# Side-chain substitutions in a minibinder against the UPF0102 protein DK869_00275

The target is the UPF0102 protein DK869_00275 from Commensalibacter, or possibly one domain of it: MIKFSNRQNDFNSYSFTNKNYSAGLFAEEKVASYLKKLDWNILNQRYRCPFGEIDLIAQRADYILFVEVKKRKTLRKALFALTNRQKQRLINSANCYLETYNMNNINNVQFDYIILDSQNRIEHLENITAY

The starting design is an 88-residue minibinder: MIKFKILFGFPLIEFDDATAGAAWVQMGILAKKYGIDPKKYHKNPLGFVEKIKENIDNMDLTEEQRKNLLKGLDKVTKKLKKIEKELQ

Predicted starting complex, target first:
Amino acid sequence: MIKFSNRQNDFNSYSFTNKNYSAGLFAEEKVASYLKKLDWNILNQRYRCPFGEIDLIAQRADYILFVEVKKRKTLRKALFALTNRQKQRLINSANCYLETYNMNNINNVQFDYIILDSQNRIEHLENITAY
Amino acid sequence: MIKFKILFGFPLIEFDDATAGAAWVQMGILAKKYGIDPKKYHKNPLGFVEKIKENIDNMDLTEEQRKNLLKGLDKVTKKLKKIEKELQ
Repeated sequence: MIKFSNRQNDFNSYSFTNKNYSAGLFAEEKVASYLKKLDWNILNQRYRCPFGEIDLIAQRADYILFVEVKKRKTLRKALFALTNRQKQRLINSANCYLETYNMNNINNVQFDYIILDSQNRIEHLENITAY
Repeated sequence: MIKFKILFGFPLIEFDDATAGAAWVQMGILAKKYGIDPKKYHKNPLGFVEKIKENIDNMDLTEEQRKNLLKGLDKVTKKLKKIEKELQ
């Protein structure tokens, strides 16, 4: 017997069990929801290849977006971690993805950092490769 | 020794300038879409960049997108010329 239930009222009962989830997984889901509210269509999460990894990949119009999600204690530490090496690793992973998947109707690429602080507030650094 | 092999057949290129890196990725997308075969340029990455530039007005890009790509491709060209000079 397959049972379907309305789970809207279950959110309060599950709040205590959420302590067992990885903080990283919760952070990425929060960022994915944030991007969806900005009309991004999420194509992939936690993409991995031999040259690196990408936390979120999304499409909006003719743009493909590659996102690194950082959880940080201070903005200064997150900005310091935004090094050329980190950017290069994200770029290399994006090349890996684009060689694997056919991307119809894409003309532009954008690379973003999204930072969650200790209170799970989002800071969105758009276009970190600067056009 | 990290192997970075793209479908373009070029050796691993490490861009200190993230604008150049993003333009390199975008150039790969556009080459694939517009039938510019990177295998013809595997030993001539400067020629590959020139081929993209020659065709850029026929690509489905806004003026702002075109200007931004050209800025990035200029930086790619500078890096490639520096690599070529260092191999002399």

On the target, the site spans helical residues from Asn84 to Glu99, strand residues including Tyr63, Asn108, Val109 and Phe111, and loops carrying Phe51, Asp62, Asn104 to Asn107 and Thr129 to Tyr131. Nothing here has been assayed; all structures and effects on binding are model predictions.

Each mutant is made from, and compared with, the best design so far, called the baseline. The first baseline is the starting design, which the model cannot place reliably on the target.

## 1. Position 68

From what the model says, glutamate in place of Asn68, in the binder's third helix, likely has little effect on binding. The new side chain forms a hydrogen bond with target Asn127, but this brings no clear advantage over the start, and the substitution is not kept.

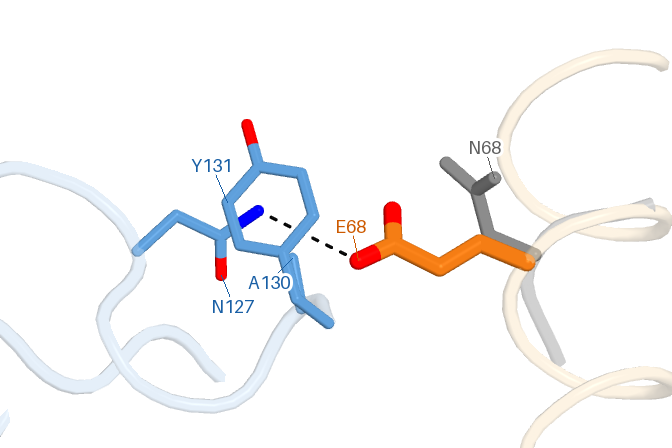
Glutamate in place of Asn68 near target Asn127, Ala130 and Tyr131, with the old side chain gray, the new one orange and target residues blue. The close-ups each come from a single predicted structure, whose polar contacts are dashed; the discussion ignores those that don't recur across predictions.

## 2. Positions 23, 33 and 65

Serine in place of Ala23 and glutamate in place of Lys33, both in the first helix, together with asparagine in place of Gln65 in the third, weaken predicted affinity for the target. Neither mutant nor baseline docks reliably, so no contact explains the decline, and the charge reversal at 33 cannot be singled out. The baseline stands.

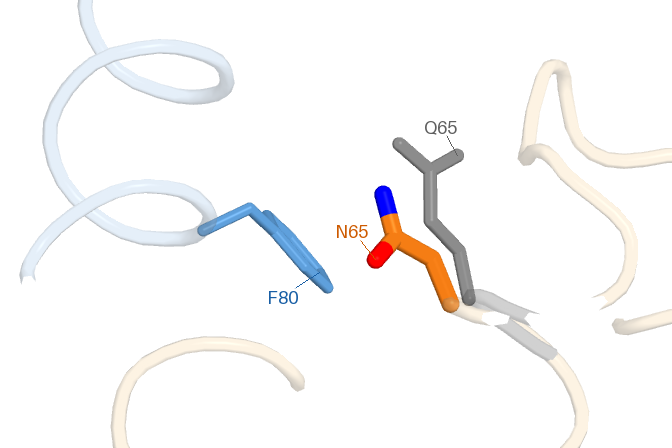
Asparagine in place of Gln65 near target Phe80, with the old binder laid onto the new pose.

## 3. Position 22

With threonine in place of Ala22, in the first helix, predicted affinity is neither appreciably gained nor lost. Threonine offers both a methyl group and a hydroxyl, and here it rests against target Phe111 and hydrogen-bonds to target Thr129. These plausible contacts yield no net benefit, and alanine stays.

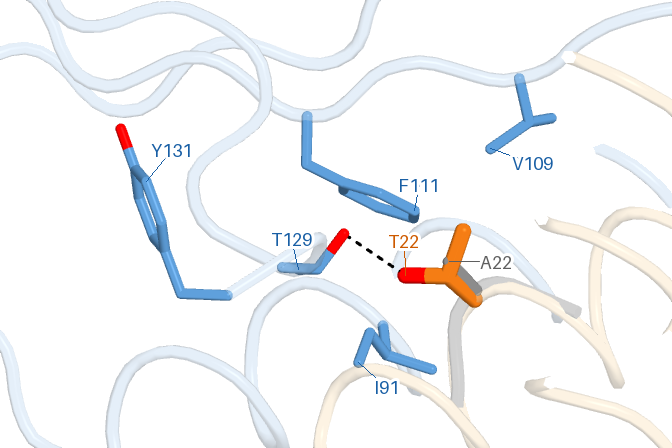
Threonine in place of Ala22 among target Ile91, Val109, Phe111, Thr129 and Tyr131.

## 4. Positions 6, 7 and 23

According to the model, lysine in place of Ile6, tyrosine in place of Leu7 and leucine in place of Ala23 likely leave binding much as it is. Tyr7, in a binder loop, lays its aromatic side chain against target Phe51. Neither its neighbour Lys6 nor the helical Leu23 finds a lasting partner on the target. None is retained.

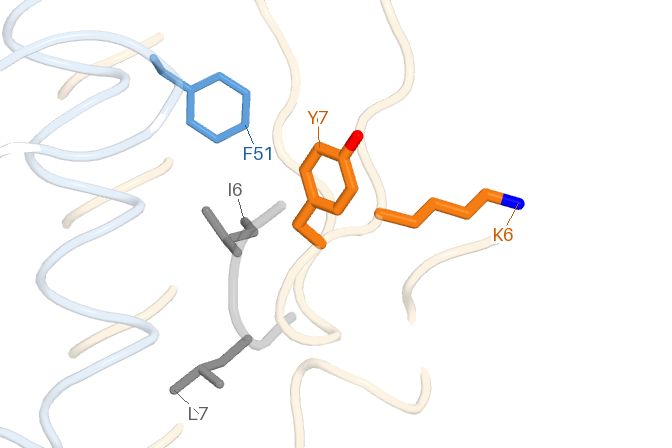
Tyrosine in place of Leu7 and lysine in place of Ile6 near target Phe51, with the old binder laid onto the new pose.

## 5. Positions 2 and 26

Phenylalanine in place of both Ile2, near the binder's amino terminus, and Gln26, in its first helix, weakens computed affinity. Both substitutions add aromatic bulk, and the latter removes an amide capable of hydrogen bonding. With the placement uncertain before and after, the cause remains open, and the pair is dropped.

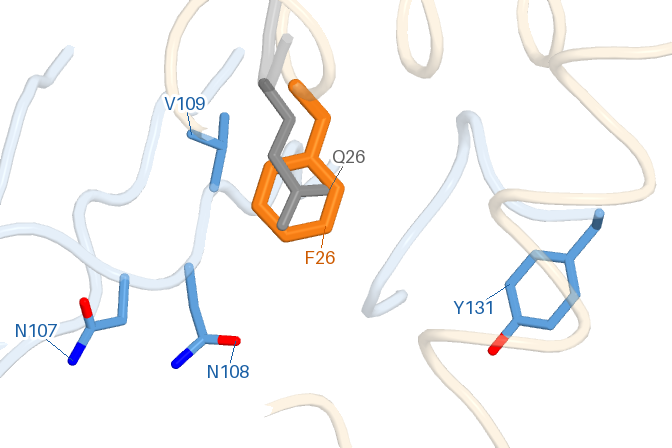
Phenylalanine in place of Gln26 near target Asn107, Asn108, Val109 and Tyr131.

## 6. Positions 4 and 61

With lysine in place of Phe4 and valine in place of Leu61, affinity is expected to be about unchanged. Both positions lie in binder loops; one trades a ring for a charge, and the other shortens a hydrophobic side chain. The mutant still lacks a dependable binding geometry, and the baseline remains.

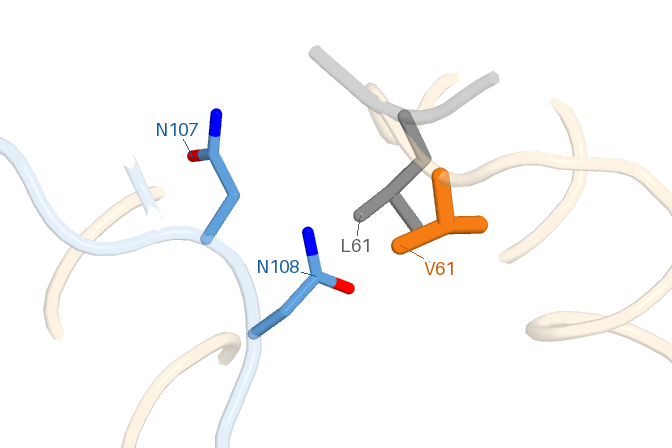
Valine in place of Leu61 near target Asn107 and Asn108.

## 7. Position 15

The model suggests that valine in place of Phe15, in the loop before the first helix, has no real effect on binding. Val15 hydrogen-bonds to target Gln88 through its backbone, an interaction that requires no particular side chain. Phenylalanine is retained.

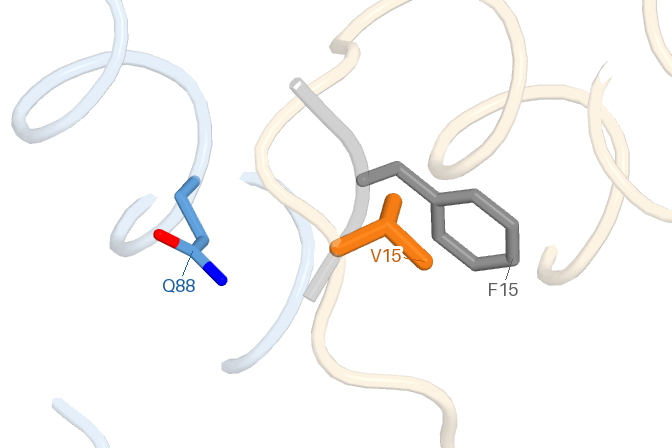
Valine in place of Phe15 beside target Gln88.

## 8. Positions 12 and 33

Methionine in place of Leu12, combined with arginine in place of Lys33, improves predicted affinity for the target. Where the baseline has no reliable placement, Met12 now reaches from its loop to target Phe51 and Asn92. Arg33, on the first helix, lies along target Asn105 and Asn107 and hydrogen-bonds to the latter.

Arginine's flat guanidinium group offers more hydrogen-bond donors than lysine's amine, which may suit this asparagine-rich loop, while flexible methionine can adapt to an uneven surface. Their contributions cannot be separated, and both enter the new baseline.

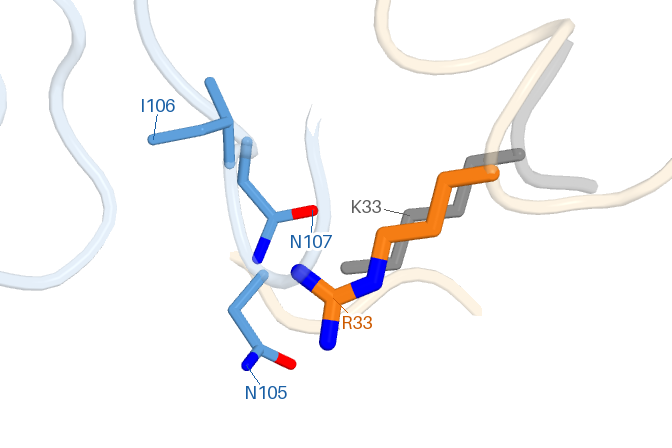
Arginine in place of Lys33 beside target Asn105, Ile106 and Asn107.

## 9. Positions 14 and 26

As a result of aspartate in place of Glu14 and alanine in place of Gln26, a great deal of predicted affinity is lost. In the baseline, the loop residue Glu14 only grazes target Gln88, whereas Gln26 hydrogen-bonds to the backbone of target Asn107 and to Asn108. The mutant no longer docks convincingly. Removal of the Gln26 amide is the more plausible cause, although this pairing cannot establish it. Both substitutions are discarded.

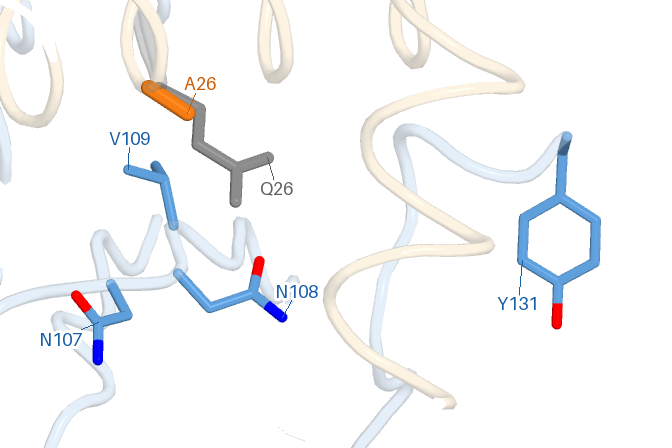
Alanine in place of Gln26 near target Asn107, Asn108, Val109 and Tyr131.

## 10. Position 4

From what the model says, leucine in place of Phe4 likely makes little difference to binding. Neither side chain at this loop position engages the target consistently, which fits the neutral result. The baseline is unchanged.

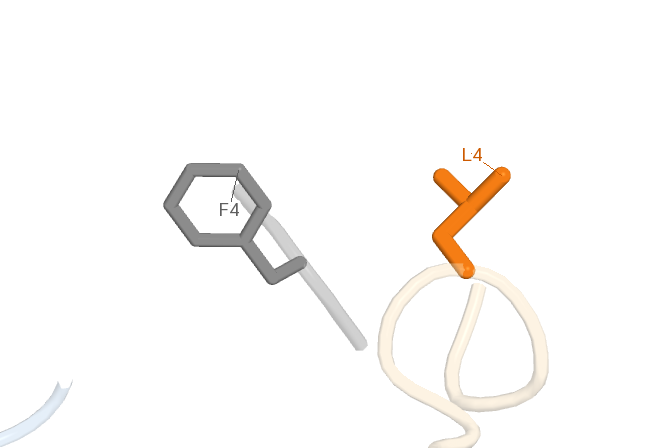
Leucine in place of Phe4, with the old binder laid onto the new pose and no target residue close enough to be drawn.

## 11. Position 26

Threonine in place of Gln26 sharply weakens modelled affinity. Glutamine's hydrogen bonds to target Asn107 and Asn108 give way to an uncertain placement of the whole binder. Threonine is polar, but its short, branched side chain probably cannot reproduce the reach and bonding pattern of an amide. As the only substitution, it shows that this position matters in itself. Glutamine stays.

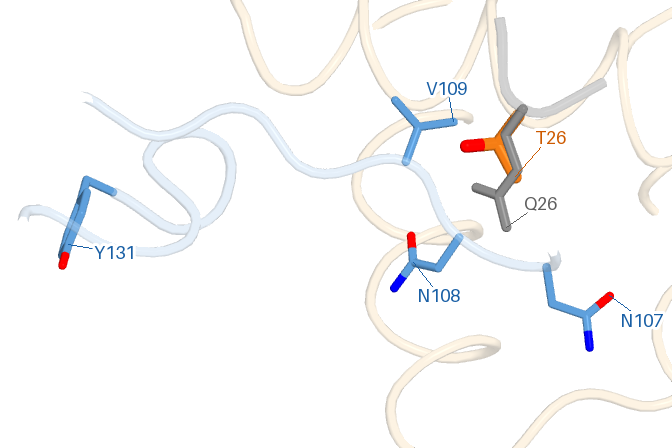
Threonine in place of Gln26 near target Asn107, Asn108, Val109 and Tyr131.

## 12. Position 26

As a result of asparagine in place of Gln26, a great deal of predicted affinity is gained. Asn26 keeps the hydrogen bond to the backbone of target Asn107, exchanges the one to Asn108 for one to the backbone of Val109, and nestles against Asn108 and Val109. An amide can both donate and accept hydrogen bonds, and shortening the side chain by a methylene apparently aligns it better with the target's main chain.

Elsewhere, the backbone of binder Asp16 gains a hydrogen bond to target Asn84, binder Gln65 switches from target Asn108 to Asp62, and binder Ala18 leaves target Thr129. This mutant becomes the baseline.

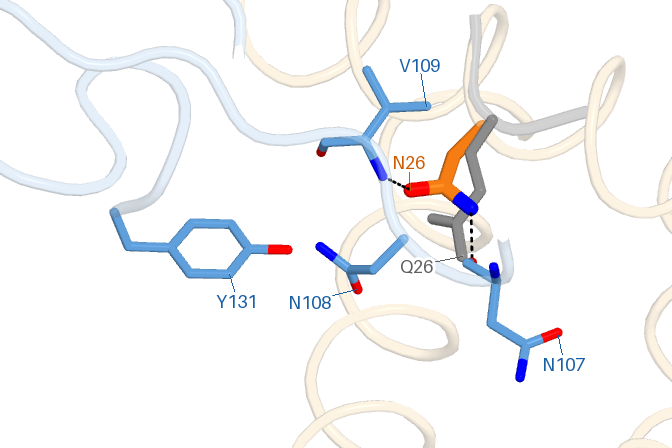
Asparagine in place of Gln26 beside target Asn107, Asn108, Val109 and Tyr131.

## 13. Positions 26 and 33

By the model's account, alanine in place of Asn26, with lysine in place of Arg33, likely diminishes binding severely. In the baseline, Asn26 bonds to the target backbone, while Arg33 leans on target Asn105 and hydrogen-bonds to Asn107. The mutant has no credible docked position. Alanine cannot supply the amide's bonds, but any additional cost of lysine is unresolved. Neither is kept.

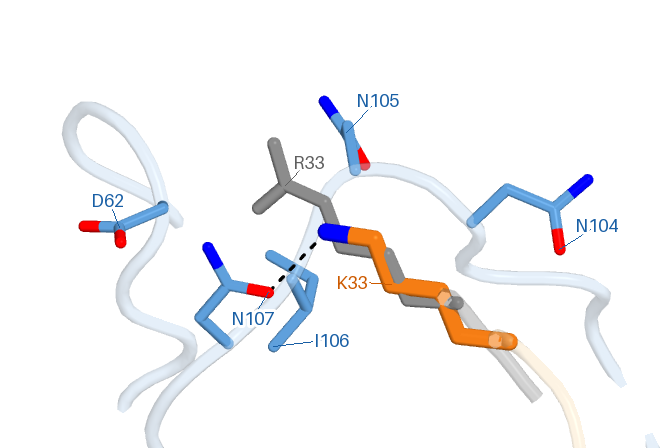
Lysine in place of Arg33 near target Asp62 and Asn104 to Asn107.

## 14. Position 26

Serine in place of Asn26 greatly weakens expected affinity. Asparagine's bonds to the backbone of target Asn107 and Val109 are gone, and the model can no longer settle on a placement. As with threonine, a short hydroxyl side chain seems unable to stand in for the amide, so small size and polarity appear insufficient. Asparagine remains.

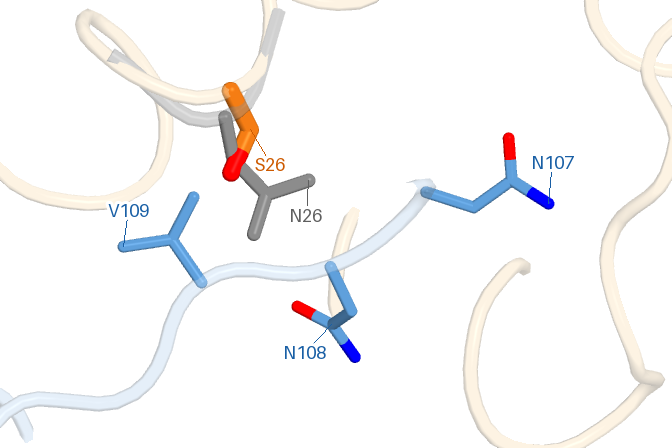
Serine in place of Asn26 near target Asn107, Asn108 and Val109.

## 15. Position 29

With valine in place of Ile29, about one helical turn beyond Asn26, predicted affinity is gained. Isoleucine contacts target Met103, Ile106 and Val109; valine keeps Ile106 and Val109 but meets Leu98 instead of Met103. Binder Arg33 also comes to rest against target Asn104. Valine remains branched and nonpolar with one carbon fewer, which may let the helix sit more comfortably on this hydrophobic patch. The substitution is carried forward.

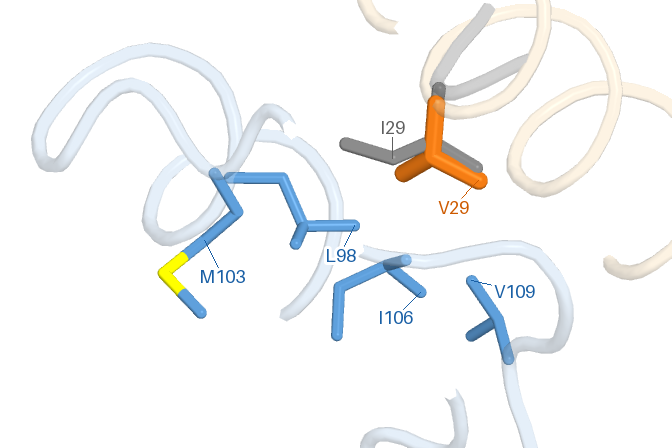
Valine in place of Ile29 among target Leu98, Met103, Ile106 and Val109.

## 16. Positions 26 and 33

On the Val29 baseline, the model indicates that alanine in place of Asn26 and lysine in place of Arg33 likely diminish binding greatly. Before substitution, Asn26 holds its backbone partners, and Arg33 lies across target Asn104, Asn105 and Asn107, hydrogen-bonding to Asn107 and the backbone of Asn105. Afterwards the docking is again unreliable. Valine's packing evidently cannot compensate, and the baseline stands.

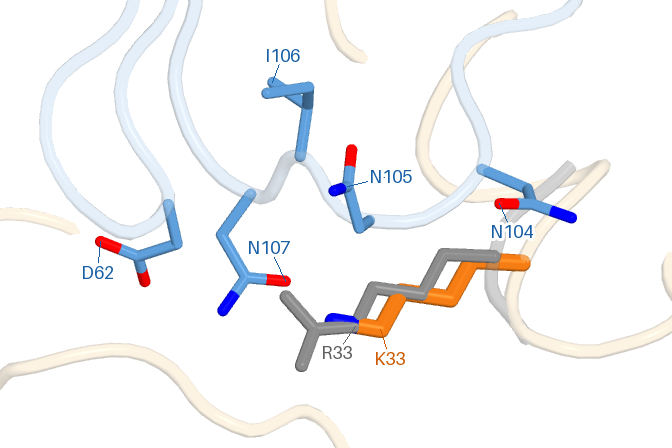
Lysine in place of Arg33 near target Asp62 and Asn104 to Asn107, with the mutant laid onto the earlier design's pose.

## 17. Positions 10, 21 and 42

Leucine in place of Phe10, threonine in place of Gly21 and alanine in place of His42 together improve predicted affinity. Loop positions 10 and 42 have no persistent target contact before or after. In the first helix, Gly21 only brushes target Ile91, whereas Thr21 packs against it and hydrogen-bonds to target Gln88. Threonine's mixed character suits these neighbours, although its contribution is not isolated.

The binder's amino-terminal loop also changes partners. Its Ile6 and Phe8 gain backbone hydrogen bonds to target Asn95 and Glu99, respectively, and Phe8 meets target Leu98. Binder Met12 leaves target Phe51 and Asn92, and binder Val25 leaves target Asn95. All three substitutions are kept.

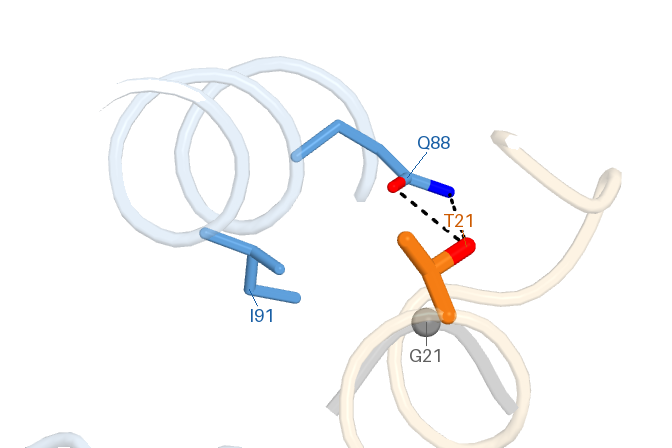
Threonine in place of Gly21 beside target Gln88 and Ile91.

## The final design and what the target favors

This last mutant is the best overall: MIKFKILFGLPMIEFDDATATAAWVNMGVLAKRYGIDPKKYAKNPLGFVEKIKENIDNMDLTEEQRKNLLKGLDKVTKKLKKIEKELQ

It differs from the start by Leu10, Met12, Thr21, Asn26, Val29, Arg33 and Ala42. It is predicted to bind far better, and its interface is modelled with confidence.

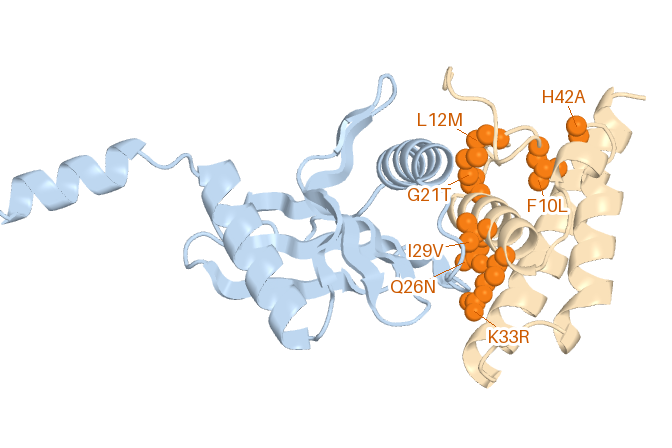
The whole final complex, with the target pale blue, the binder pale orange and side chains that differ from the start shown as orange spheres.

The predictions favor an interface centred on the binder's first helix. The clearest preference is for an amide at position 26, with asparagine ahead of glutamine, bonding to the backbone of target Asn107 and Val109. At 29, valine is preferred to isoleucine against target Leu98, Ile106 and Val109. Arginine at 33, facing target Asn105 and Asn107, and threonine at 21, facing target Gln88 and Ile91, also fit, though each was introduced alongside other substitutions. At 22, alanine suffices against target Ile91, Phe111 and Thr129.

Around this centre, the binder's amino-terminal loop follows the target from Asn84 to Glu99, largely through backbone hydrogen bonds. Binder Tyr34, Asp60 and Leu61 gather around target Asn107, and the third helix meets target Asp62, Tyr63 and Tyr131.

Above all, the predictions argue against giving up the amide at 26: serine and threonine fare badly alone, as do alanine and phenylalanine in combinations. They offer little reason to alter position 4, away from the interface, or to expect an isolated contact to help while the binder lacks a well-defined anchor.